# Fitting a nanobody to a helix-turn-helix regulator

The surface this nanobody covers is a patch of helices and loops, where leucines, an isoleucine and a tryptophan lie among charged side chains, mostly arginines. It belongs to a helix-turn-helix transcriptional regulator from a Deltaproteobacteria bacterium.

Target sequence: MTGQDLKKWRKRWGITQIELARLLGTYQETISRWEREKRGIPSHLSLALEALEHRLMKGGKNGFAGRMPRVQKAK

Starting nanobody: QVQLVESGGGVVQPGRSLRLSCAASGSDMILLEEGWYRQAPGKQRELVASINIVIGTPNYADSVKGRFTISRDNSKNTMYLQMNSLKPEDTAVYYCYAWYLRPRPNGRVSFYDYWGQGTQVTVSS

Structure prediction before any mutation:
């Protein structure tokens, strides 16, 4: 997975660099560097993103209709 | 909307143990991360313990490693913090939190943070 592939993946889901950094337990600047560089991303990161993607696909299929009101901020 | 309710706080002597509970209301959102923060008088809120589904292993503050253990009972939708060998410096209000993700119809996602109201832990000499 290239940095360009990571950026496309993140934007497909509408995830910010800050949100992705939190998901991966790293800093926003690390995500930014990965996305700006054309070097490979660690393979364990690719596996982690695949696992998250599978959960997103399940949630989207089962929780789509009628159970997803407006977004609400939590304190 | 998710509600988080802490319980299990109290007053104990140094060296004793407490177990905190954080019961969450049901939700069709995806739980991404959950954990505990604490705030002592005159100090900033600090992370105590957390677990994130992508990382998969608990993260602990250095001050509590080896003494505190985070765990979960999925059948009760409840998270726990086992606090052993308590010290006076562990005195604080302990807050649980949970971070959720909701898939949207447009194919994007939204994120939500929820916090409990806090439970007091006092370790008095």
């Amino acid at each position: 997975m290239t940095g360009q592939d990571l950026k496309k993946w993140r934007k497909r889901w509408g995830i910010t660099q800050i949100e992705l950094a939190r998901l991966l337990g790293t800093y926003q600047e690390t995500i930014s560097r990965w996305e700006r560089e054309k070097r490979g991303i660690p393979s364990h990161l690719s596996l982690a993103l695949e696992a998250l993607e599978h959960r997103l696909m399940k949630g989207g299929k089962n929780g789509f209709a009628g159970r997803m009101p407006r977004v609400q901020k939590a304190k | 909307q998710v509600q988080l309710v802490e319980s299990g706080g109290g007053v104990v002597q140094p060296g004793r143990s407490l177990r905190l509970s954080c019961a969450a209301s049901g939700s069709d959102m995806i739980l991404l991360e959950e954990g505990w923060y604490r705030q002592a008088p005159g100090k900033q809120r600090e992370l105590v313990a957390s677990i994130n589904i992508v990382i998969g292993t608990p993260n602990y503050a250095d001050s509590v490693k080896g003494r505190f253990t985070i765990s979960r009972d999925n059948s009760k939708n409840t998270m726990y913090l086992q606090m052993n060998s308590l010290k006076p410096e562990d005195t604080a209000v302990y807050y649980c939190y949970a971070w959720y993700l909701r898939p949207r119809p447009n194919g994007r996602v939204s994120f939500y943070d929820y916090w409990g109201q806090g439970t007091q832990v006092t370790v008095s000499s």

Every structure and binding outcome here is a computer prediction, not a measurement. Each variant is built on the best design so far, the incumbent, and compared with it. Substitutions are always in the binder, which is numbered sequentially rather than by an antibody scheme. CDR1, CDR2 and CDR3 are its binding loops.

## Leu101→Phe and Tyr112→Phe

How do these CDR3 substitutions affect recognition of the target?

Result: Predicted recognition suffers.

One enlarges a hydrophobic side chain and the other removes a hydroxyl. Neither the start nor this variant docks convincingly, so contacts cannot explain the decline. The start remains the incumbent.

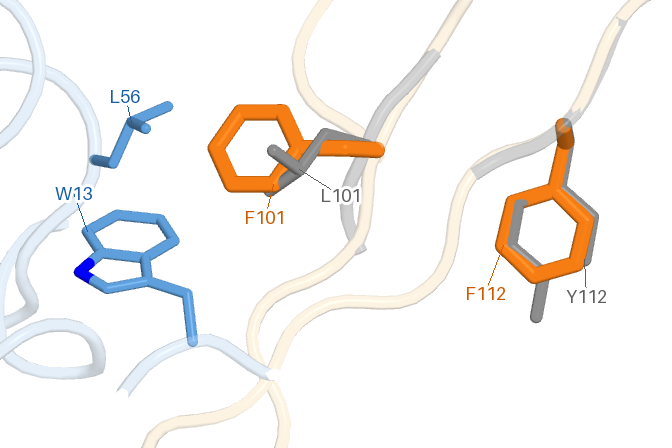
Leu101→Phe and Tyr112→Phe overlaid near target Trp13 and Leu56, with old side chains gray, new ones orange and target residues blue. Only one of the repeated predictions is pictured each time, with dashes for its possible hydrogen bonds; the text goes by what most predictions agree on, which may be fewer bonds.

## Glu33→Asp and Ser110→Ala

Does this pair leave binding better or worse?

Result: Worse, the model predicts.

An acid in CDR1 shortens, and CDR3 loses a hydroxyl. There is still no reliable placement on the target, so the cause stays open.

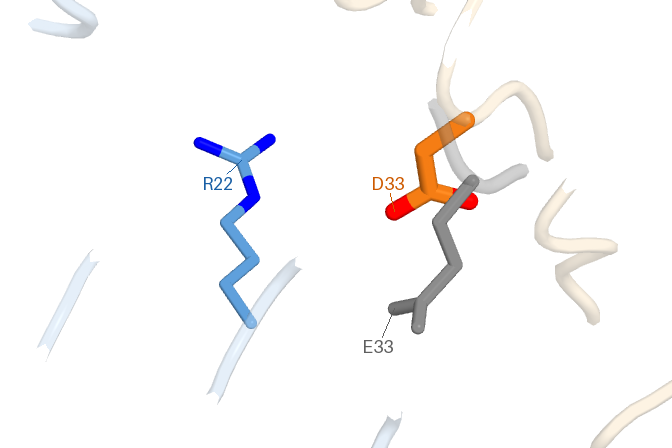
Glu33→Asp beside target Arg22.

## Leu101→Ile

How does Leu101→Ile look for binding?

Result: Very promising: predicted binding improves greatly.

The binder now has a well-defined pose, with Ile101 in CDR3 resting against target Leu56. Isoleucine is the same size as leucine but branches nearer the backbone. Since phenylalanine did not help in its paired variant, shape probably matters more than hydrophobicity alone. This becomes the incumbent.

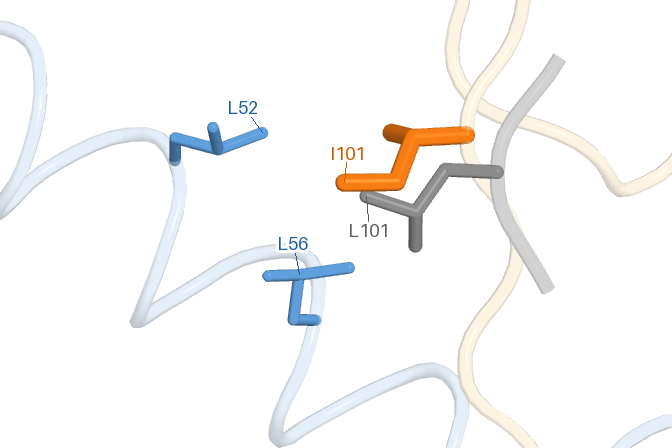
Leu101→Ile with target Leu52 and Leu56.

## Ile30→Glu and Tyr97→Arg

Is it true that this variant binds more poorly than the incumbent?

Result: Yes, and by a large computed margin.

Ile30 in CDR1 lies against target Leu52, Arg55 and Leu56, whereas glutamate finds no lasting contact. In CDR3, Tyr97 only grazes target Arg22, and its replacement puts like charges close together. The binder shifts, and its Leu32, Val54 and Pro103 lose contacts too. Lost packing and repulsion may both contribute.

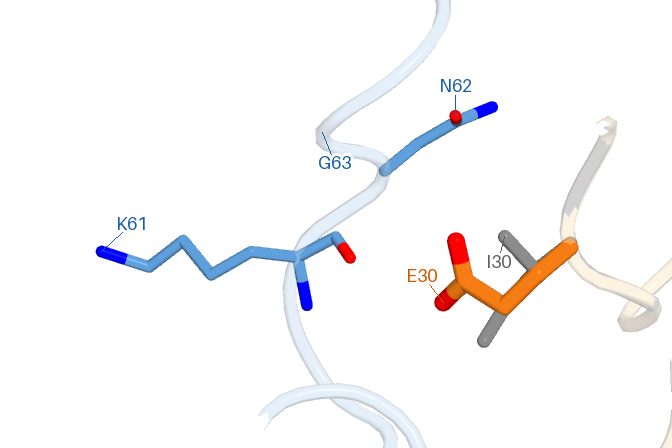
Ile30→Glu overlaid on the variant's pose, with target Lys61, Asn62 and Gly63.

## Gly26→Glu and Val54→Tyr

What do these substitutions do to recognition?

Result: Modelled recognition suffers badly.

Gly26 in CDR1 has no regular partner, but Val54 in CDR2 nestles among target Leu23, Leu24 and Ala48. The variant cannot be placed reliably. Tyrosine may be too bulky for that spot, though losing a flexible glycine could also matter.

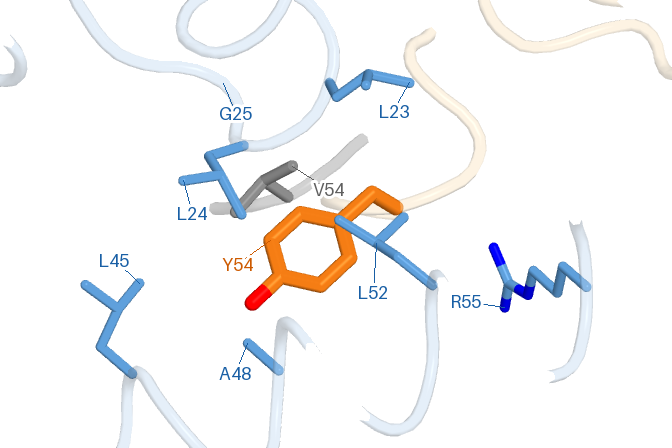
Val54→Tyr among target residues including Leu23, Leu24 and Ala48.

## Asp113→Glu

Is binding better or worse with Asp113→Glu?

Result: Far worse, by prediction.

Asp113 in CDR3 forms a salt bridge with target Arg22. Glutamate keeps the charge and adds just one carbon, yet the pose becomes uncertain. This suggests that the position needs the right reach as well as a negative charge.

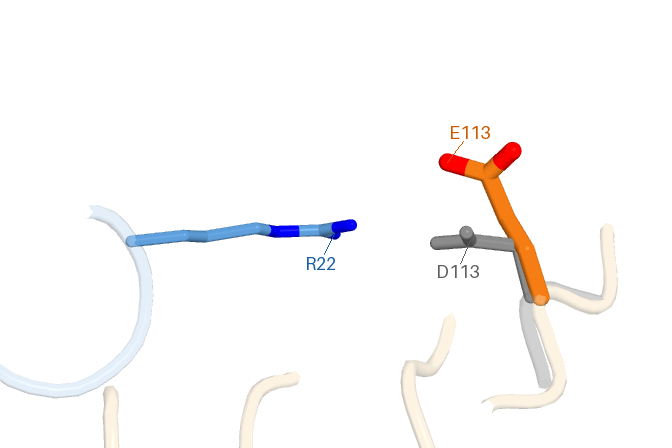
Asp113→Glu overlaid on the incumbent's pose, beside target Arg22.

## Gly26→Thr and Gly107→Asp

How does replacing these glycines look for binding?

Result: Poor; computed binding deteriorates sharply.

Gly26 makes no sustained contact, while Gly107 in CDR3 skims target Arg12 and Trp13. An acid near arginine might seem attractive, but no dependable pose emerges. Either loop may need a backbone shape that glycine adopts most easily.

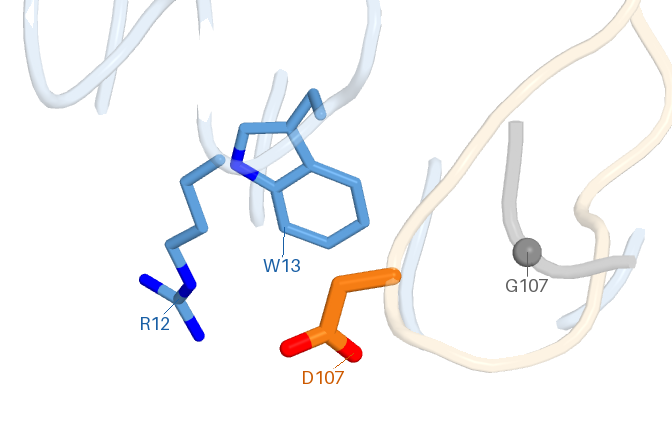
Gly107→Asp near target Arg12 and Trp13.

## Trp99→Arg

Would a colleague be right or mistaken to expect poorer binding from Trp99→Arg?

Result: Right; predicted binding is much weaker.

Trp99 in CDR3 leans on target Arg22 and Leu23, and a broad aromatic ring suits both. With arginine, the binder has no clear placement. The likely costs are lost packing and a positive charge facing another.

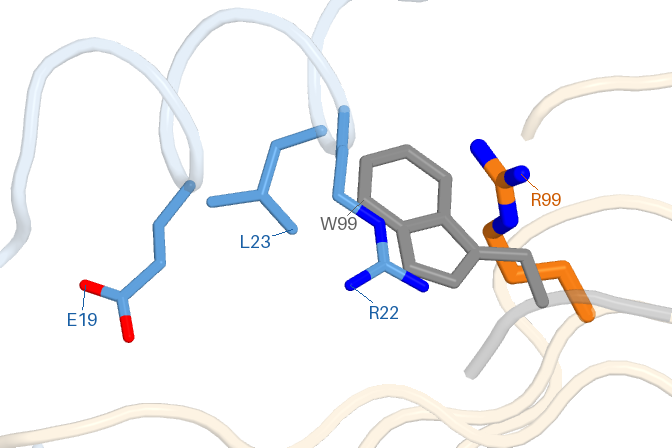
Trp99→Arg with target Glu19, Arg22 and Leu23.

## Asp28→Tyr and Ile30→Met

How does recognition respond to this CDR1 pair?

Result: Predicted recognition falls steeply.

Asp28 has no stable contact to lose, whereas Ile30 sits on target Leu52, Arg55 and Leu56. The variant no longer docks convincingly. Flexible methionine may fit less snugly than branched isoleucine, but the new tyrosine could share the blame.

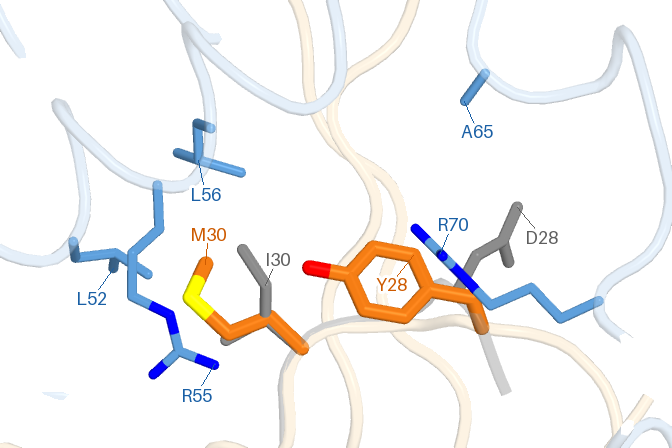
Ile30→Met and Asp28→Tyr overlaid on the incumbent's pose, with target Leu52, Arg55, Leu56, Ala65 and Arg70.

## Trp99→Pro and Arg108→Gly

With these CDR3 substitutions, does the nanobody hold the target more or less tightly than the incumbent does?

Result: Much less tightly, the model predicts.

The binder adopts a different pose. Pro99 merely brushes target Arg22, where tryptophan covers both Arg22 and Leu23. Gly108 trades arginine's packing against target Trp13 and Gly14 for backbone hydrogen bonds to them. These apparently cannot make up for losing two large side chains.

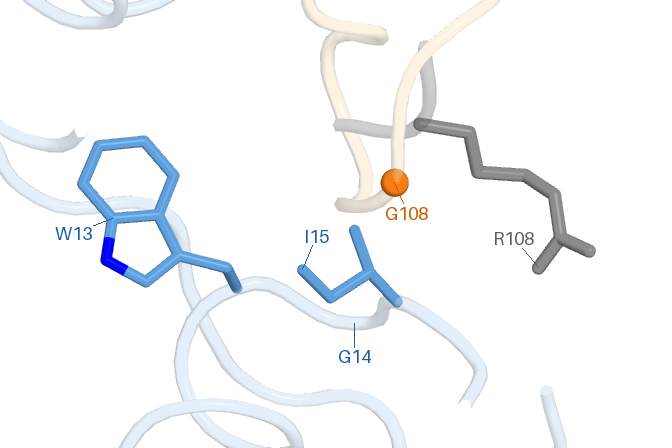
Arg108→Gly overlaid on the variant's pose, with target Trp13, Gly14 and Ile15.

## Ser27→Arg and Ile30→His

What is the binding outlook for this CDR1 pair?

Result: Poor, with a large predicted loss.

Ser27 has no lasting partner, while Ile30 meets target Leu52, Arg55 and Leu56. The variant's pose is unresolved. Polar histidine plausibly suits those leucines less well, and added positive charge may be unwelcome near an arginine-rich surface.

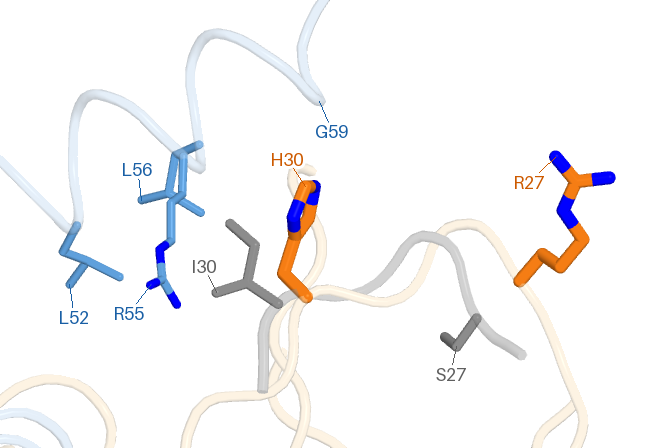
Ile30→His and Ser27→Arg with target Leu52, Arg55, Leu56 and Gly59.

## Asp28→Asn and Arg108→Lys

Is it true that this variant binds more poorly than the incumbent?

Result: No, it is predicted to bind more strongly.

Arg108 rests on target Trp13 and Gly14. Lys108 keeps the tryptophan contact and hydrogen-bonds to the backbone of target Lys11 and Arg12, a natural role for its amino group. The pose shifts, taking binder Ile30 off target Leu52. Position 28 stays unengaged, so lysine is the likelier contributor, though it is not tested alone. Both substitutions enter the incumbent.

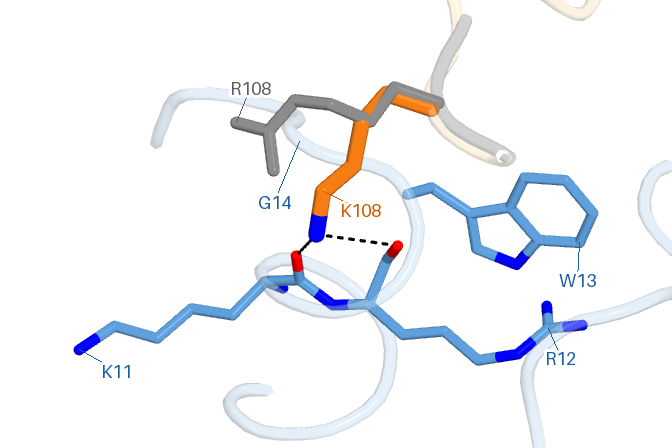
Arg108→Lys with target Lys11, Arg12, Trp13 and Gly14.

## Asn28→Asp and Val109→Ala

What effect does this pair have on recognition?

Result: Computed recognition suffers greatly.

Val109 in CDR3 shares a backbone hydrogen bond with target Trp13 and touches target Trp13, Ile15 and Leu56. Alanine keeps only the tryptophan interactions. The binder shifts, and its previously free position 28, now aspartate, grazes target Gly59 and Gly60. Lost hydrophobic contact may contribute, but this pairing cannot establish that.

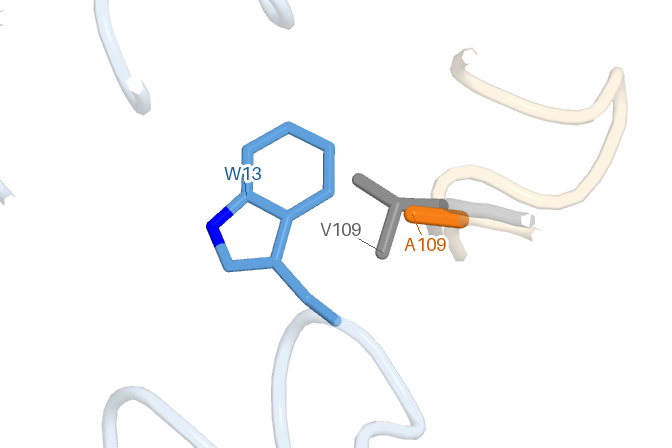
Val109→Ala overlaid on the variant's pose, beside target Trp13.

## Arg104→Leu and Val109→Ala

Does this CDR3 pair leave binding better or worse?

Result: Neither; predicted binding is about equal.

Position 104 makes no lasting contact either way, and Ala109 again loses target Ile15 and Leu56. This time the pose shifts so that binder Ile30 regains target Leu52 and the backbone of binder Gly107 hydrogen-bonds to target Arg12. Those gains may compensate, so alanine's cost seems to depend on context. The incumbent stays.

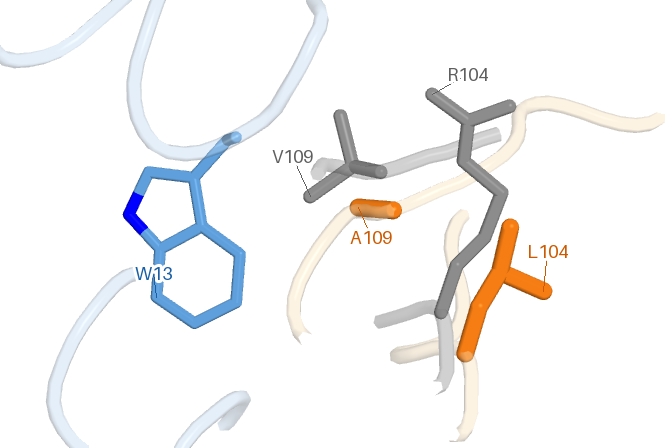
Val109→Ala and Arg104→Leu overlaid on the variant's pose, with target Trp13.

## Asn28→Asp and Arg104→Leu

How do these two look together?

Result: Unremarkable, with modelled binding essentially unchanged.

Position 28 remains without a partner, and Leu104 gains only a glancing touch on target Phe64. Both appear peripheral, and the incumbent is kept. Asp28 and Ala109 are thus each tolerated alongside Leu104, though costly together.

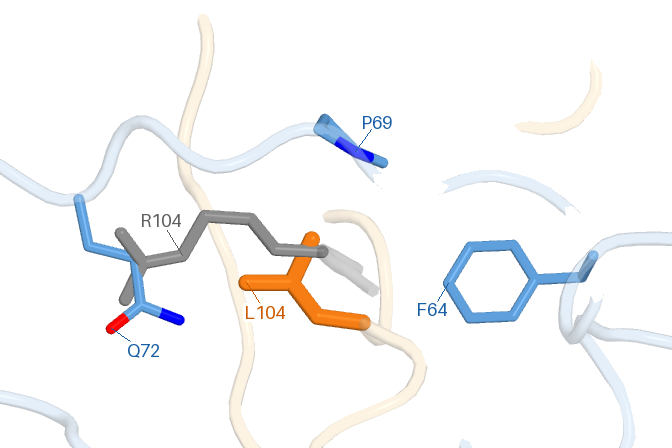
Arg104→Leu with target Phe64, Pro69 and Gln72.

## Ile101→Trp and Asn106→Tyr

Would a colleague be right or mistaken to expect poorer binding from this CDR3 pair?

Result: Right; computed binding is far weaker.

Ile101 presses against target Leu56, while Asn106 has no consistent contact. With both made aromatic, no trustworthy pose remains. Tryptophan may overfill a position that suits isoleucine, although tyrosine's part cannot be separated.

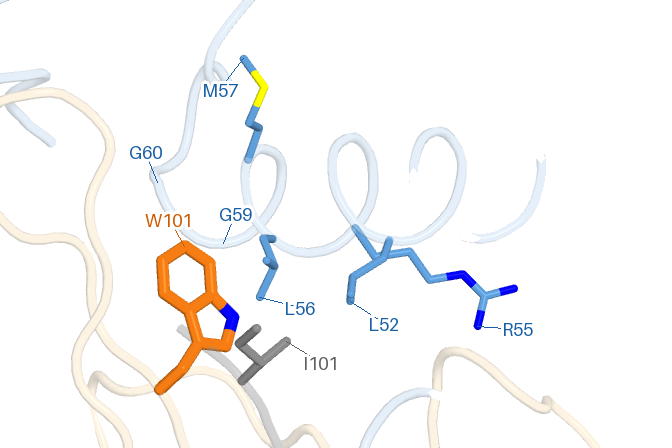
Ile101→Trp among target residues including Leu52, Arg55 and Leu56.

## Ile30→Val and Phe111→Asn

How does recognition fare with these substitutions?

Result: It suffers severely in the prediction.

Ile30 contacts target Arg55 and Leu56, and Phe111 in CDR3 lies across target Ile15 and Glu19. Both replacements remove nonpolar surface, which may explain why the binder loses its defined pose.

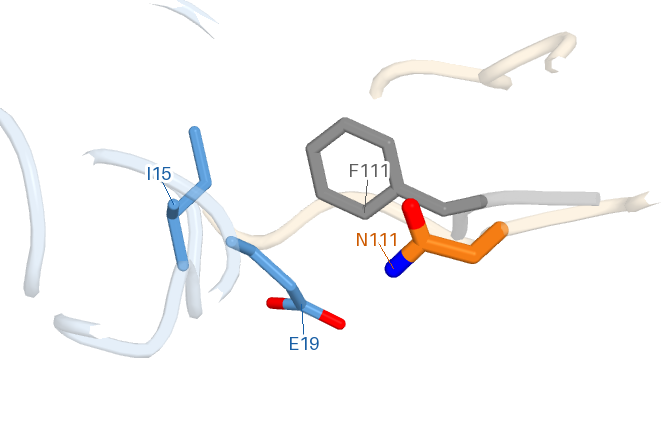
Phe111→Asn overlaid on the incumbent's pose, with target Ile15 and Glu19.

## Asn28→Asp and Ile53→Tyr

Is binding better or worse with this pair?

Result: Better, the model predicts.

Unlike asparagine, Asp28 lightly touches target Gly59, Arg67 and Met68. In CDR2, Tyr53 gives up isoleucine's faint contact with target Arg55. As the pose shifts, binder Phe111 gains target Leu23, while binder Leu32, Val54 and Ile55 lose target Leu52, Leu24 and Gly25, respectively.

These contacts do not clearly explain the gain. Restoring Asp28 brought no improvement in earlier pairs, which points tentatively to tyrosine or the combination. Both are carried forward.

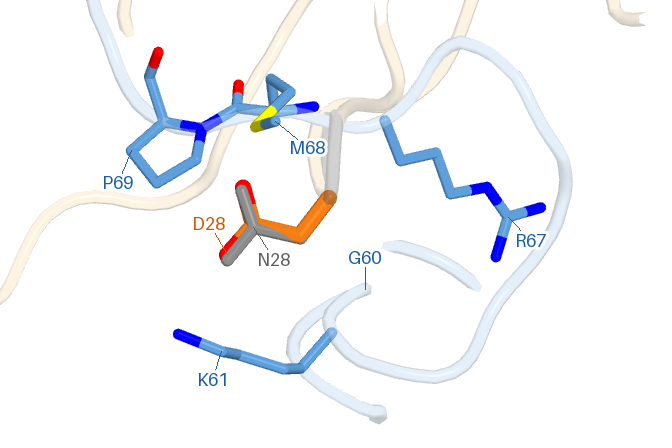
Asn28→Asp overlaid on the variant's pose, with target residues including Gly60, Arg67 and Met68.

## The final design

The best design overall carries Ile53→Tyr, Leu101→Ile and Arg108→Lys, with position 28 back at its original aspartate. It has a confidently modelled interface and is predicted to bind far better than the start.

Final sequence: QVQLVESGGGVVQPGRSLRLSCAASGSDMILLEEGWYRQAPGKQRELVASINYVIGTPNYADSVKGRFTISRDNSKNTMYLQMNSLKPEDTAVYYCYAWYIRPRPNGKVSFYDYWGQGTQVTVSS

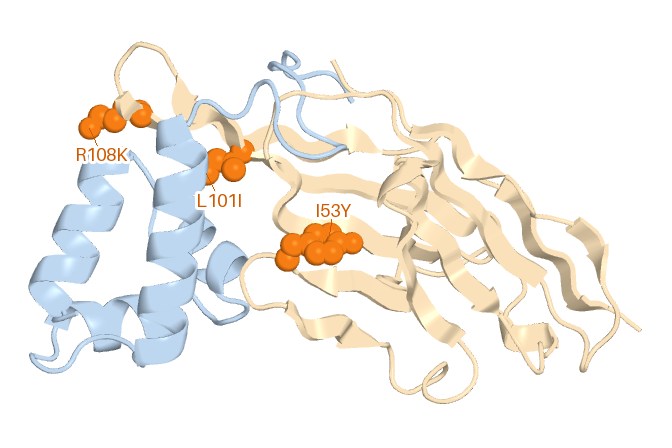
The final complex, with the target pale blue, the binder pale orange and side chains that differ from the start as orange spheres.

## What this target wants from a binder

The predictions favor a closely fitted, largely hydrophobic CDR3. Binder Ile101, the one improvement isolated by a single substitution, meets target Leu56, as does Ile30 from CDR1. Aromatic Trp99 covers target Arg22 and Leu23, and Phe111 covers target Ile15, Glu19 and Leu23. Binder Val109 adds packing and a backbone hydrogen bond to target Trp13, though alanine is sometimes tolerated.

Around that core, they favor acids at binder positions 33 and 113 for salt bridges to target Arg22, with aspartate preferred at 113. Lysine at binder position 108 suits the backbone of target Lys11 and Arg12. The binder's Tyr53 with Asp28 is also favored, for unclear reasons.

The predictions argue against positive charge facing target Arg22 and against lengthening binder Asp113. With less certainty, because the substitutions came in pairs, they also disfavor aromatic bulk at binder positions 54 and 101, and replacing the binder's Ile30, Phe111, Gly26 or Gly107.